Researcher: The target is the protein with UniProt accession F1RD40: FNISVQSGYEAISQELCVVTCLKDLTSVVDIKTSSRPAMIGSLTDGSTETFWESGDEDKNKTKSITISCVKGINASYVSVHVDNSRDIGNKVTSMIFLCGKAVEDLCRIKQIDLDSRHMGWVTSELPGGDHHVIKIELKGPENTLRVRQVKVLGWKEGESIKIAGQISASVAQQKNCEA

The starting nanobody is: QVQLQESGGGLVQPGSSLRLSCAASGFTFDDFTMHWVRQAPGKGPEWVSSISASGGNTNYATSVKGRFSISRDNPSKTLYLQMNSLRPEDSAVYYCAAERYWGNSLYPSEYDYRGQGTQVTVSS

A model of the two together, with the target as the first chain:
Amino acid sequence: FNISVQSGYEAISQELCVVTCLKDLTSVVDIKTSSRPAMIGSLTDGSTETFWESGDEDKNKTKSITISCVKGINASYVSVHVDNSRDIGNKVTSMIFLCGKAVEDLCRIKQIDLDSRHMGWVTSELPGGDHHVIKIELKGPENTLRVRQVKVLGWKEGESIKIAGQISASVAQQKNCEA
Amino acid sequence: QVQLQESGGGLVQPGSSLRLSCAASGFTFDDFTMHWVRQAPGKGPEWVSSISASGGNTNYATSVKGRFSISRDNPSKTLYLQMNSLRPEDSAVYYCAAERYWGNSLYPSEYDYRGQGTQVTVSS
């Protein structure tokens, strides 16, 4: 299937969970924002009608969402939902994804630039390896901005890999079909 | 091609008012944060004021707060600075500048586009 950044998260997450044992880990990671921590619940409530809006703490600073994973939690994808068509005074037009072992030791993974009218999900694949912190730096042409949802997809160490259908160990090498 | 052209400067007496204009072309004006920056002889550039792309949020340097007012007219792609109660220390070349992102912008070396400036001289 062909995936845009927006639809890729939604379409991929169901099939990735089946093939790779990827799960929605959003409820088991720690999420912090650069401002207005009381609004963090709007990022994880499953609704794109609620939002986190940046506040006075970071009015003239870089806005960010920081995700911390405890040992044994491995994030593979992070997705962020914004709606610049509704949030005209609070647009997000660039996201910089960083990860590392700690907040002081982050490496930039990628930057995704958004149209000023973008509405939908923005998804970044995270590199493999031993990272515990994901940071999303948010930029736009307004001094405040809004994010409407965050999702983290990944896996927990020690969980069995389940492959649908009658699949031998050799299926893992390729599409040795489950037909 | 991107152009930012300032106008409205001049020689005035202390206590006077001036209105600076900045005409923009060659980029999507409505999608950029806009700034006024000034530079006096022998000094580095000094941030004066910023206005968000929508025009809904403004910010001012402490030295001009209450005396200067920034505004923009997105249909005409024009930025303004109303300067009231001018003082000799306000004398400088005033530049408009455009920046894609708010928050990186209090340091003029990081702006995406900048005009050539208009001279304001306040002299008794």
């Amino acid at each position: 299937f062909n995936i845009s950044v927006q639809s890729g998260y939604e379409a991929i997450s169901q099939e990735l969970c089946v093939v790779t044992c990827l799960k929605d880990l959003t409820s088991v990671v720690d999420i912090k924002t650069s401002s207005r921590p009381a609004m963090i619940g709007s990022l994880t409530d499953g609704s794109t009608e609620t939002f986190w809006e940046s506040g006075d703490e970071d009015k003239n600073k870089t806005k960010s969402i920081t995700i911390s994973c405890v040992k044994g939690i491995n994030a593979s994808y992070v997705s962020v939902h914004v709606d610049n068509s509704r949030d005209i005074g609070n647009k997000v037009t660039s996201m910089i994804f960083l990860c590392g072992k700690a907040v002081e030791d982050l490496c930039r993974i990628k930057q995704i630039d958004l149209d000023s009218r973008h509405m939908g999900w923005v998804t970044s694949e995270l590199p493999g390896g031993d990272h515990h912190v994901i940071k999303i730096e948010l930029k736009g042409p307004e001094n405040t901005l809004r994010v409407r949802q965050v999702k983290v997809l990944g896996w927990k160490e020690g969980e069995s890999i389940k492959i649908a259908g009658q699949i031998s160990a050799s299926v893992a090498q390729q599409k040795n079909c489950e037909a | 091609q991107v152009q930012l052209q300032e106008s409205g400067g001049g020689l005035v007496q202390p206590g006077s008012s001036l209105r600076l204009s900045c005409a923009a072309s060659g980029f999507t004006f409505d999608d950029f944060t806009m700034h006024w920056v000034r530079q006096a002889p022998g000094k580095g550039p000094e941030w004066v004021s910023s206005i968000s792309a929508s025009g809904g949020n403004t910010n001012y340097a402490t030295s001009v707060k209450g005396r200067f007012s920034i505004s923009r007219d997105n249909p005409s792609k024009t930025l303004y600075l109303q300067m009231n109660s001018l003082r000799p220390e306000d004398s400088a070349v005033y530049y408009c500048a455009a920046e894609r992102y708010w928050g990186n912008s209090l340091y003029p070396s990081e702006y995406d586009y900048r005009g050539q400036g208009t001279q304001v001289t306040v002299s008794s």

Modeller: All structures and outcomes here are computed predictions, untested by experiment.

Researcher: Numbering each chain sequentially, is the binder's CDR3 swap Leu106→Ser expected to enhance or reduce affinity?

Modeller: It is expected to reduce it. Leu106 has no steady contact with the target, yet with serine the binder cannot be placed reliably. The contacts do not explain this, though leucine may help support CDR3. The starting design remains the incumbent.

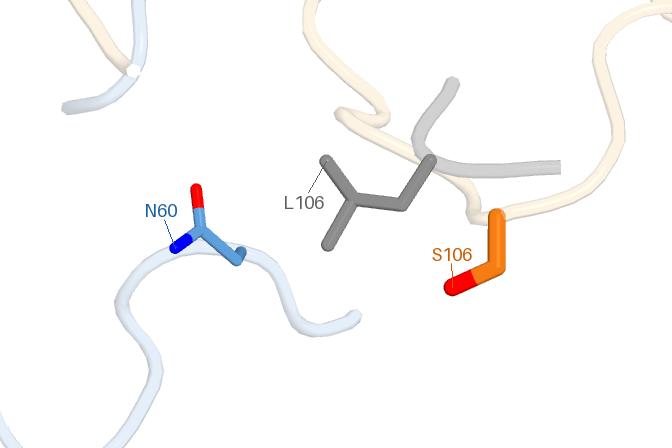
Leu106→Ser near target Asn60, with the old side chain gray, the new one orange and target residues blue. In every panel, a dashed line is a polar contact in that particular model; the discussion ignores those that don't recur across predictions.

Researcher: How should Ser52→Gln/Arg100→Ser compare with the incumbent?

Modeller: Binding is likely impaired. In CDR2, Ser52 hydrogen-bonds to target Glu142 and rests against it, while Arg100 in CDR3 only grazes target Thr93, Gly140 and Pro141. The new design has no dependable pose. Glutamine may be too long for serine's place, but the effects of the two swaps cannot be separated.

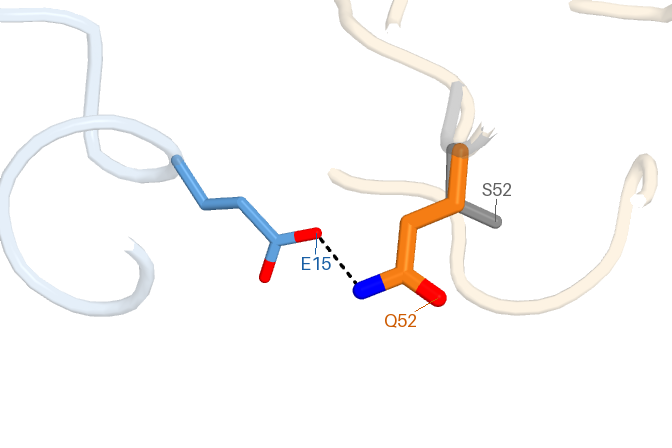
Ser52→Gln with target Glu15, the old binder overlaid on the new pose.

Researcher: Does Trp102→Asn leave binding unchanged?

Modeller: No, predicted binding goes down. This CDR3 tryptophan lies against target Glu142 and Asn143, hydrogen-bonds to the backbone of Lys59, and pairs backbone to backbone with Gly140. With asparagine, no convincing complex emerges. A small polar side chain presumably cannot replace the broad surface of the indole ring.

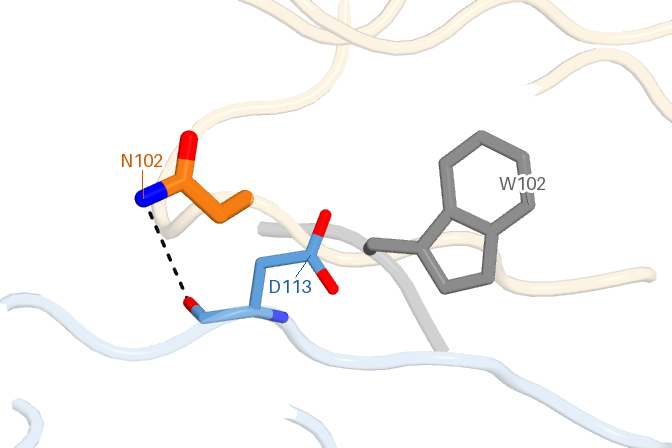
Trp102→Asn with target Asp113, the old binder overlaid on the new pose.

Researcher: Tell me what Asn57→Tyr/Asn104→Asp does to affinity.

Modeller: It raises predicted affinity, and this design becomes the incumbent. In CDR2, Asn57 touches and hydrogen-bonds to target Asn143. Tyrosine gives up that bond but keeps the packing, and reaches target Lys59 for both packing and a hydrogen bond. In CDR3, Asn104 has no consistent partner, whereas aspartate forms a salt bridge with target Lys139. Longer reach and complementary charge could both help, so neither swap gets sole credit.

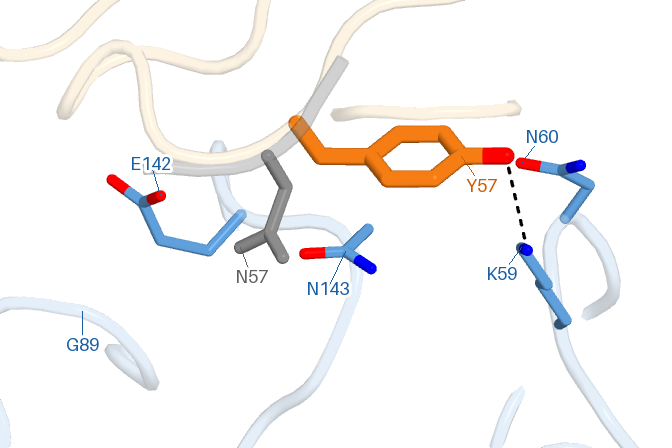
Asn57→Tyr among target Lys59, Asn60, Gly89, Glu142 and Asn143.

Researcher: Is Ala53→Arg expected to strengthen or weaken binding?

Modeller: It probably weakens modelled binding, so the incumbent stays. Ala53 in CDR2 sits against target Pro141, their backbones joined by a hydrogen bond. With arginine the binder docks differently: the side chain bonds to the backbone of target Glu104, and there is a backbone hydrogen bond to target Asp105. That suggests the original site has little room for so long a residue.

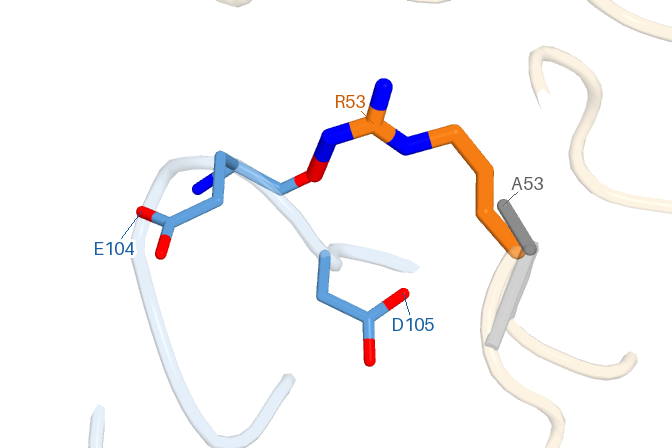
Ala53→Arg with target Glu104 and Asp105, the old binder overlaid on the new pose.

Researcher: What is the expected outcome of Trp102→Tyr/Asp104→Asn against the incumbent?

Modeller: Binding is likely to be greatly impaired. In the incumbent, Trp102 hydrogen-bonds to target Asn60 and the Gly140 backbone while covering Glu142 and Asn143, and Asp104 pairs with target Lys139. After the swaps, the binder's placement is uncertain. The ring shrinks and the negative charge disappears together, so either or both could be responsible.

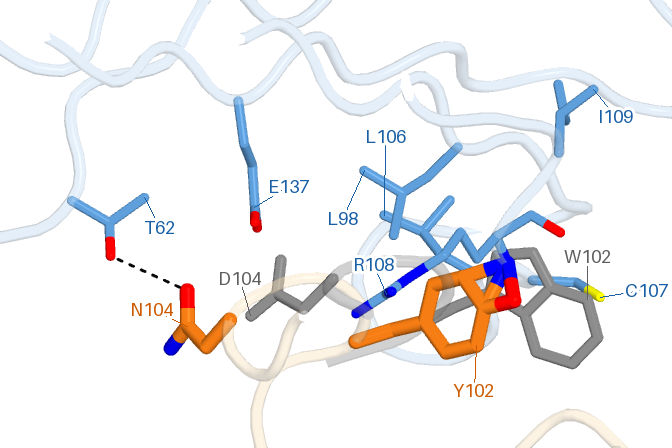
Trp102→Tyr/Asp104→Asn with target residues including Thr62, Leu98, Arg108 and Glu137, the old binder overlaid on the new pose.

Researcher: Is binding the same after Arg100→His?

Modeller: No, it is predicted to fall sharply. The binder's Arg100 only brushes target Gly140 and Pro141, yet histidine leaves it without a reliable pose. Such light contacts do not account for so large a loss. Arginine may help shape CDR3, which would also fit the earlier design carrying serine here.

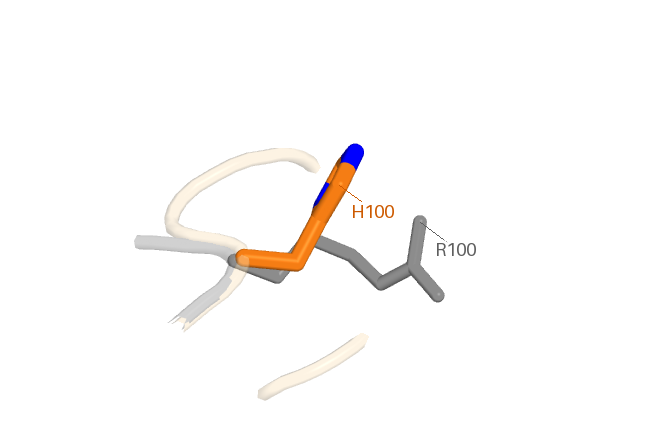
Arg100→His, the old binder overlaid on the new pose, with no target residue near enough to draw.

Researcher: What does Ser52→Lys do to affinity?

Modeller: It lowers computed affinity a great deal. Lysine might seem a natural partner for target Glu142, but serine's hydrogen bond and close fit there give way to no trustworthy arrangement. Together with the design carrying glutamine, this suggests that small size matters more here than opposite charge.

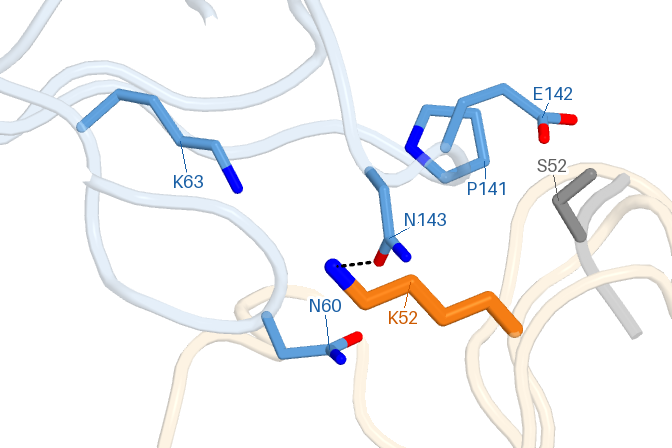
Ser52→Lys with target Asn60, Lys63, Pro141, Glu142 and Asn143.

Researcher: Would Ala53→Asp be affinity-enhancing or affinity-reducing?

Modeller: It is expected to be strongly reducing. Alanine fits against target Pro141 and shares a backbone bond with it, whereas the aspartate design cannot be docked with confidence. Aspartate adds bulk and would bring a negative charge near target Glu142, so crowding and repulsion are both plausible.

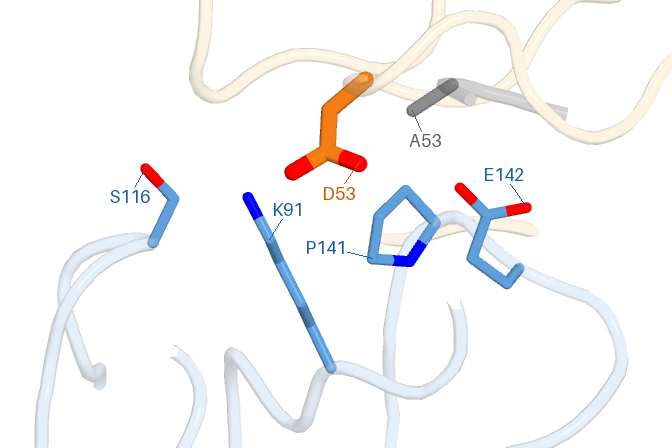
Ala53→Asp with target Lys91, Ser116, Pro141 and Glu142.

Researcher: Give me the expected outcome of Ala53→Gly relative to the incumbent.

Modeller: Binding is likely improved, and glycine is carried forward. Losing the methyl group removes the packing against target Pro141, but the backbone hydrogen bond survives. CDR1 also gains contacts: Asp30 makes a backbone hydrogen bond to target Lys91, and Asp31 forms a salt bridge with that lysine and leans on target Ser116. Glycine may let the binder settle closer, consistent with the poorer results for arginine and aspartate.

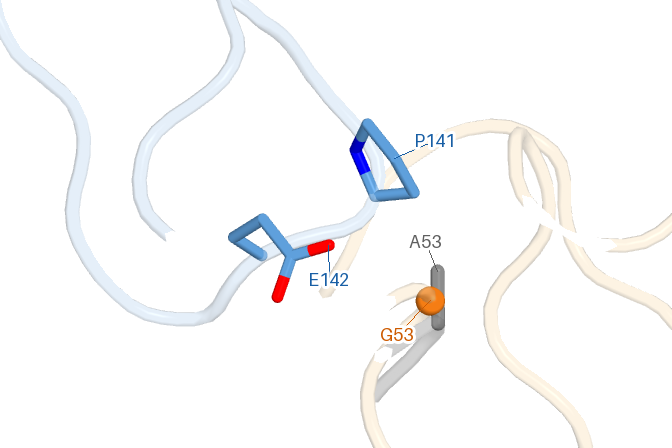
Ala53→Gly beside target Pro141 and Glu142.

Researcher: Does Ser54→Leu leave binding as it is?

Modeller: No, modelled binding drops steeply. Ser54 in CDR2 nestles against target Ile88 and holds target Glu142 through both backbone and side-chain hydrogen bonds. The leucine design finds no clear pose. Although leucine could in principle suit Ile88, it lacks the hydroxyl that serves the glutamate and may be too large.

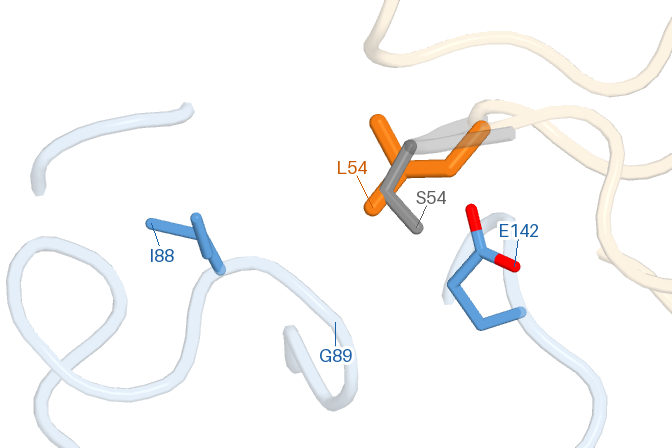
Ser54→Leu with target Ile88, Gly89 and Glu142.

Researcher: Tell me how Thr33→Ala affects affinity.

Modeller: It raises predicted affinity, giving a new incumbent. Thr33 in CDR1 hydrogen-bonds to the backbone of target Pro141, while alanine makes only glancing contact with that proline. The binder's Asp31 also stops packing against target Ser116. These losses do not explain the gain, though a smaller residue may ease the fit around Pro141.

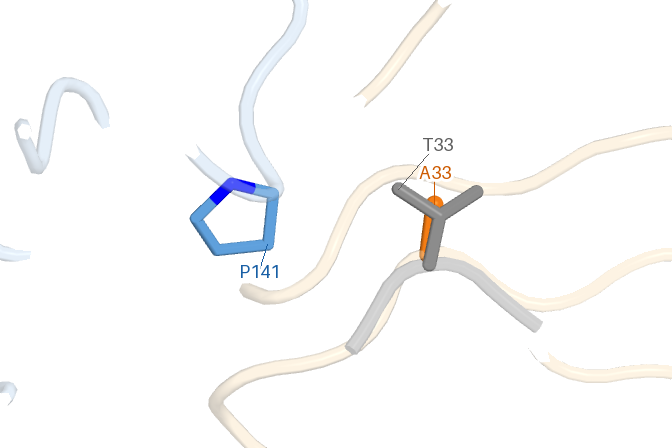
Thr33→Ala beside target Pro141.

Researcher: Should Tyr57→Trp enhance or reduce affinity?

Modeller: It is expected to reduce it. Tryptophan still lies against target Asn143 but loses tyrosine's hydrogen bond to target Lys59. Elsewhere in the binder, Asp31 regains its packing with target Ser116 and Trp102 gains a hydrogen bond to Asn143, while Asp104 loses its packing with target Lys139. The gains apparently do not cover the losses.

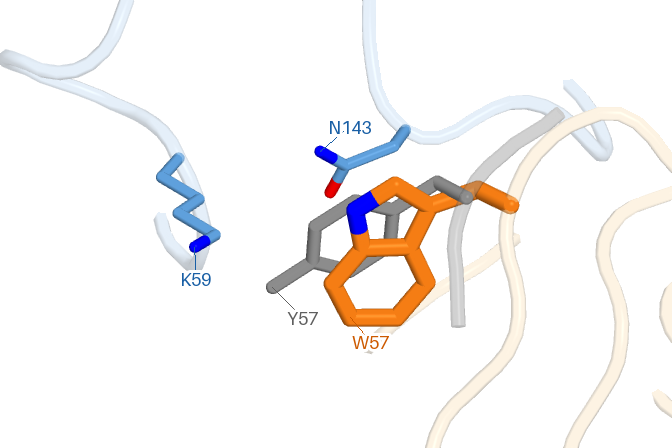
Tyr57→Trp with target Lys59 and Asn143.

Researcher: How is Tyr57→Glu expected to fare against the incumbent?

Modeller: Binding is likely impaired, so tyrosine stays. Glutamate replaces the hydrogen bond to target Lys59 with a salt bridge, and both touches and hydrogen-bonds to target Asn143. The binder also gains packing from Asp31 to target Ser116, a backbone bond from Gly53 to target Glu142, and a bond from Trp102 to Asn143. The contacts alone would suggest an improvement. Perhaps stripping water from the carboxylate costs more than they return.

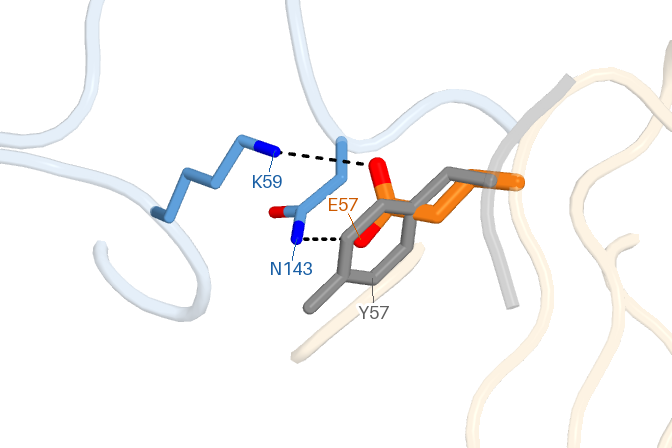
Tyr57→Glu with target Lys59 and Asn143.

Researcher: Which design ranks best overall?

Modeller: The one carrying Thr33→Ala/Ala53→Gly/Asn57→Tyr/Asn104→Asp. It is predicted to bind far better than the start, with moderate confidence in its interface. Its sequence is: QVQLQESGGGLVQPGSSLRLSCAASGFTFDDFAMHWVRQAPGKGPEWVSSISGSGGYTNYATSVKGRFSISRDNPSKTLYLQMNSLRPEDSAVYYCAAERYWGDSLYPSEYDYRGQGTQVTVSS

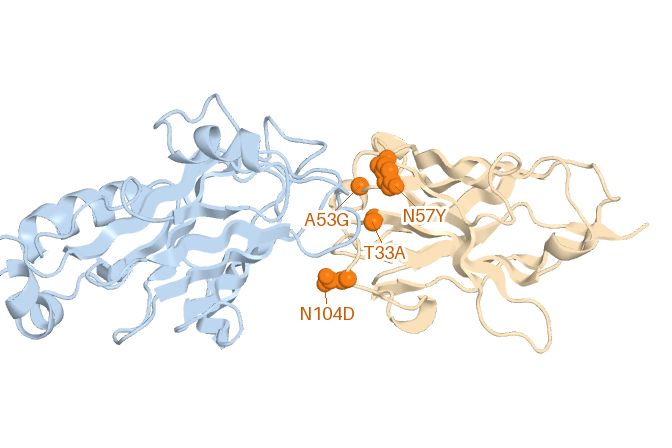
The whole final complex, with the target pale blue, the binder pale orange and side chains that differ from the start as orange spheres.

Researcher: What does this target want from a binder?

Modeller: The predictions favor a close fit around the target loop from Gly140 to Asn143. Small binder residues suit one side: Ser52 and Ser54 offer hydroxyls to target Glu142, Gly53 bonds to the Pro141 backbone, and alanine is preferred to threonine at position 33. CDR3 supplies aromatic surface, with Trp102 along that loop and Tyr101, which no swap tests, against target Ser94, Lys139 and Gly140.

Around this core, they favor partners for the target's lysines: Asp30 and Asp31 for Lys91, Tyr57 for Lys59, and Asp104 for Lys139, though the contribution of Asp104 is never isolated.

They disfavor bulky or charged replacements at binder positions 52 to 54, a smaller residue at 102, and tryptophan or glutamate at 57. They also favor keeping Arg100 and Leu106, even though these make little or no contact with the target.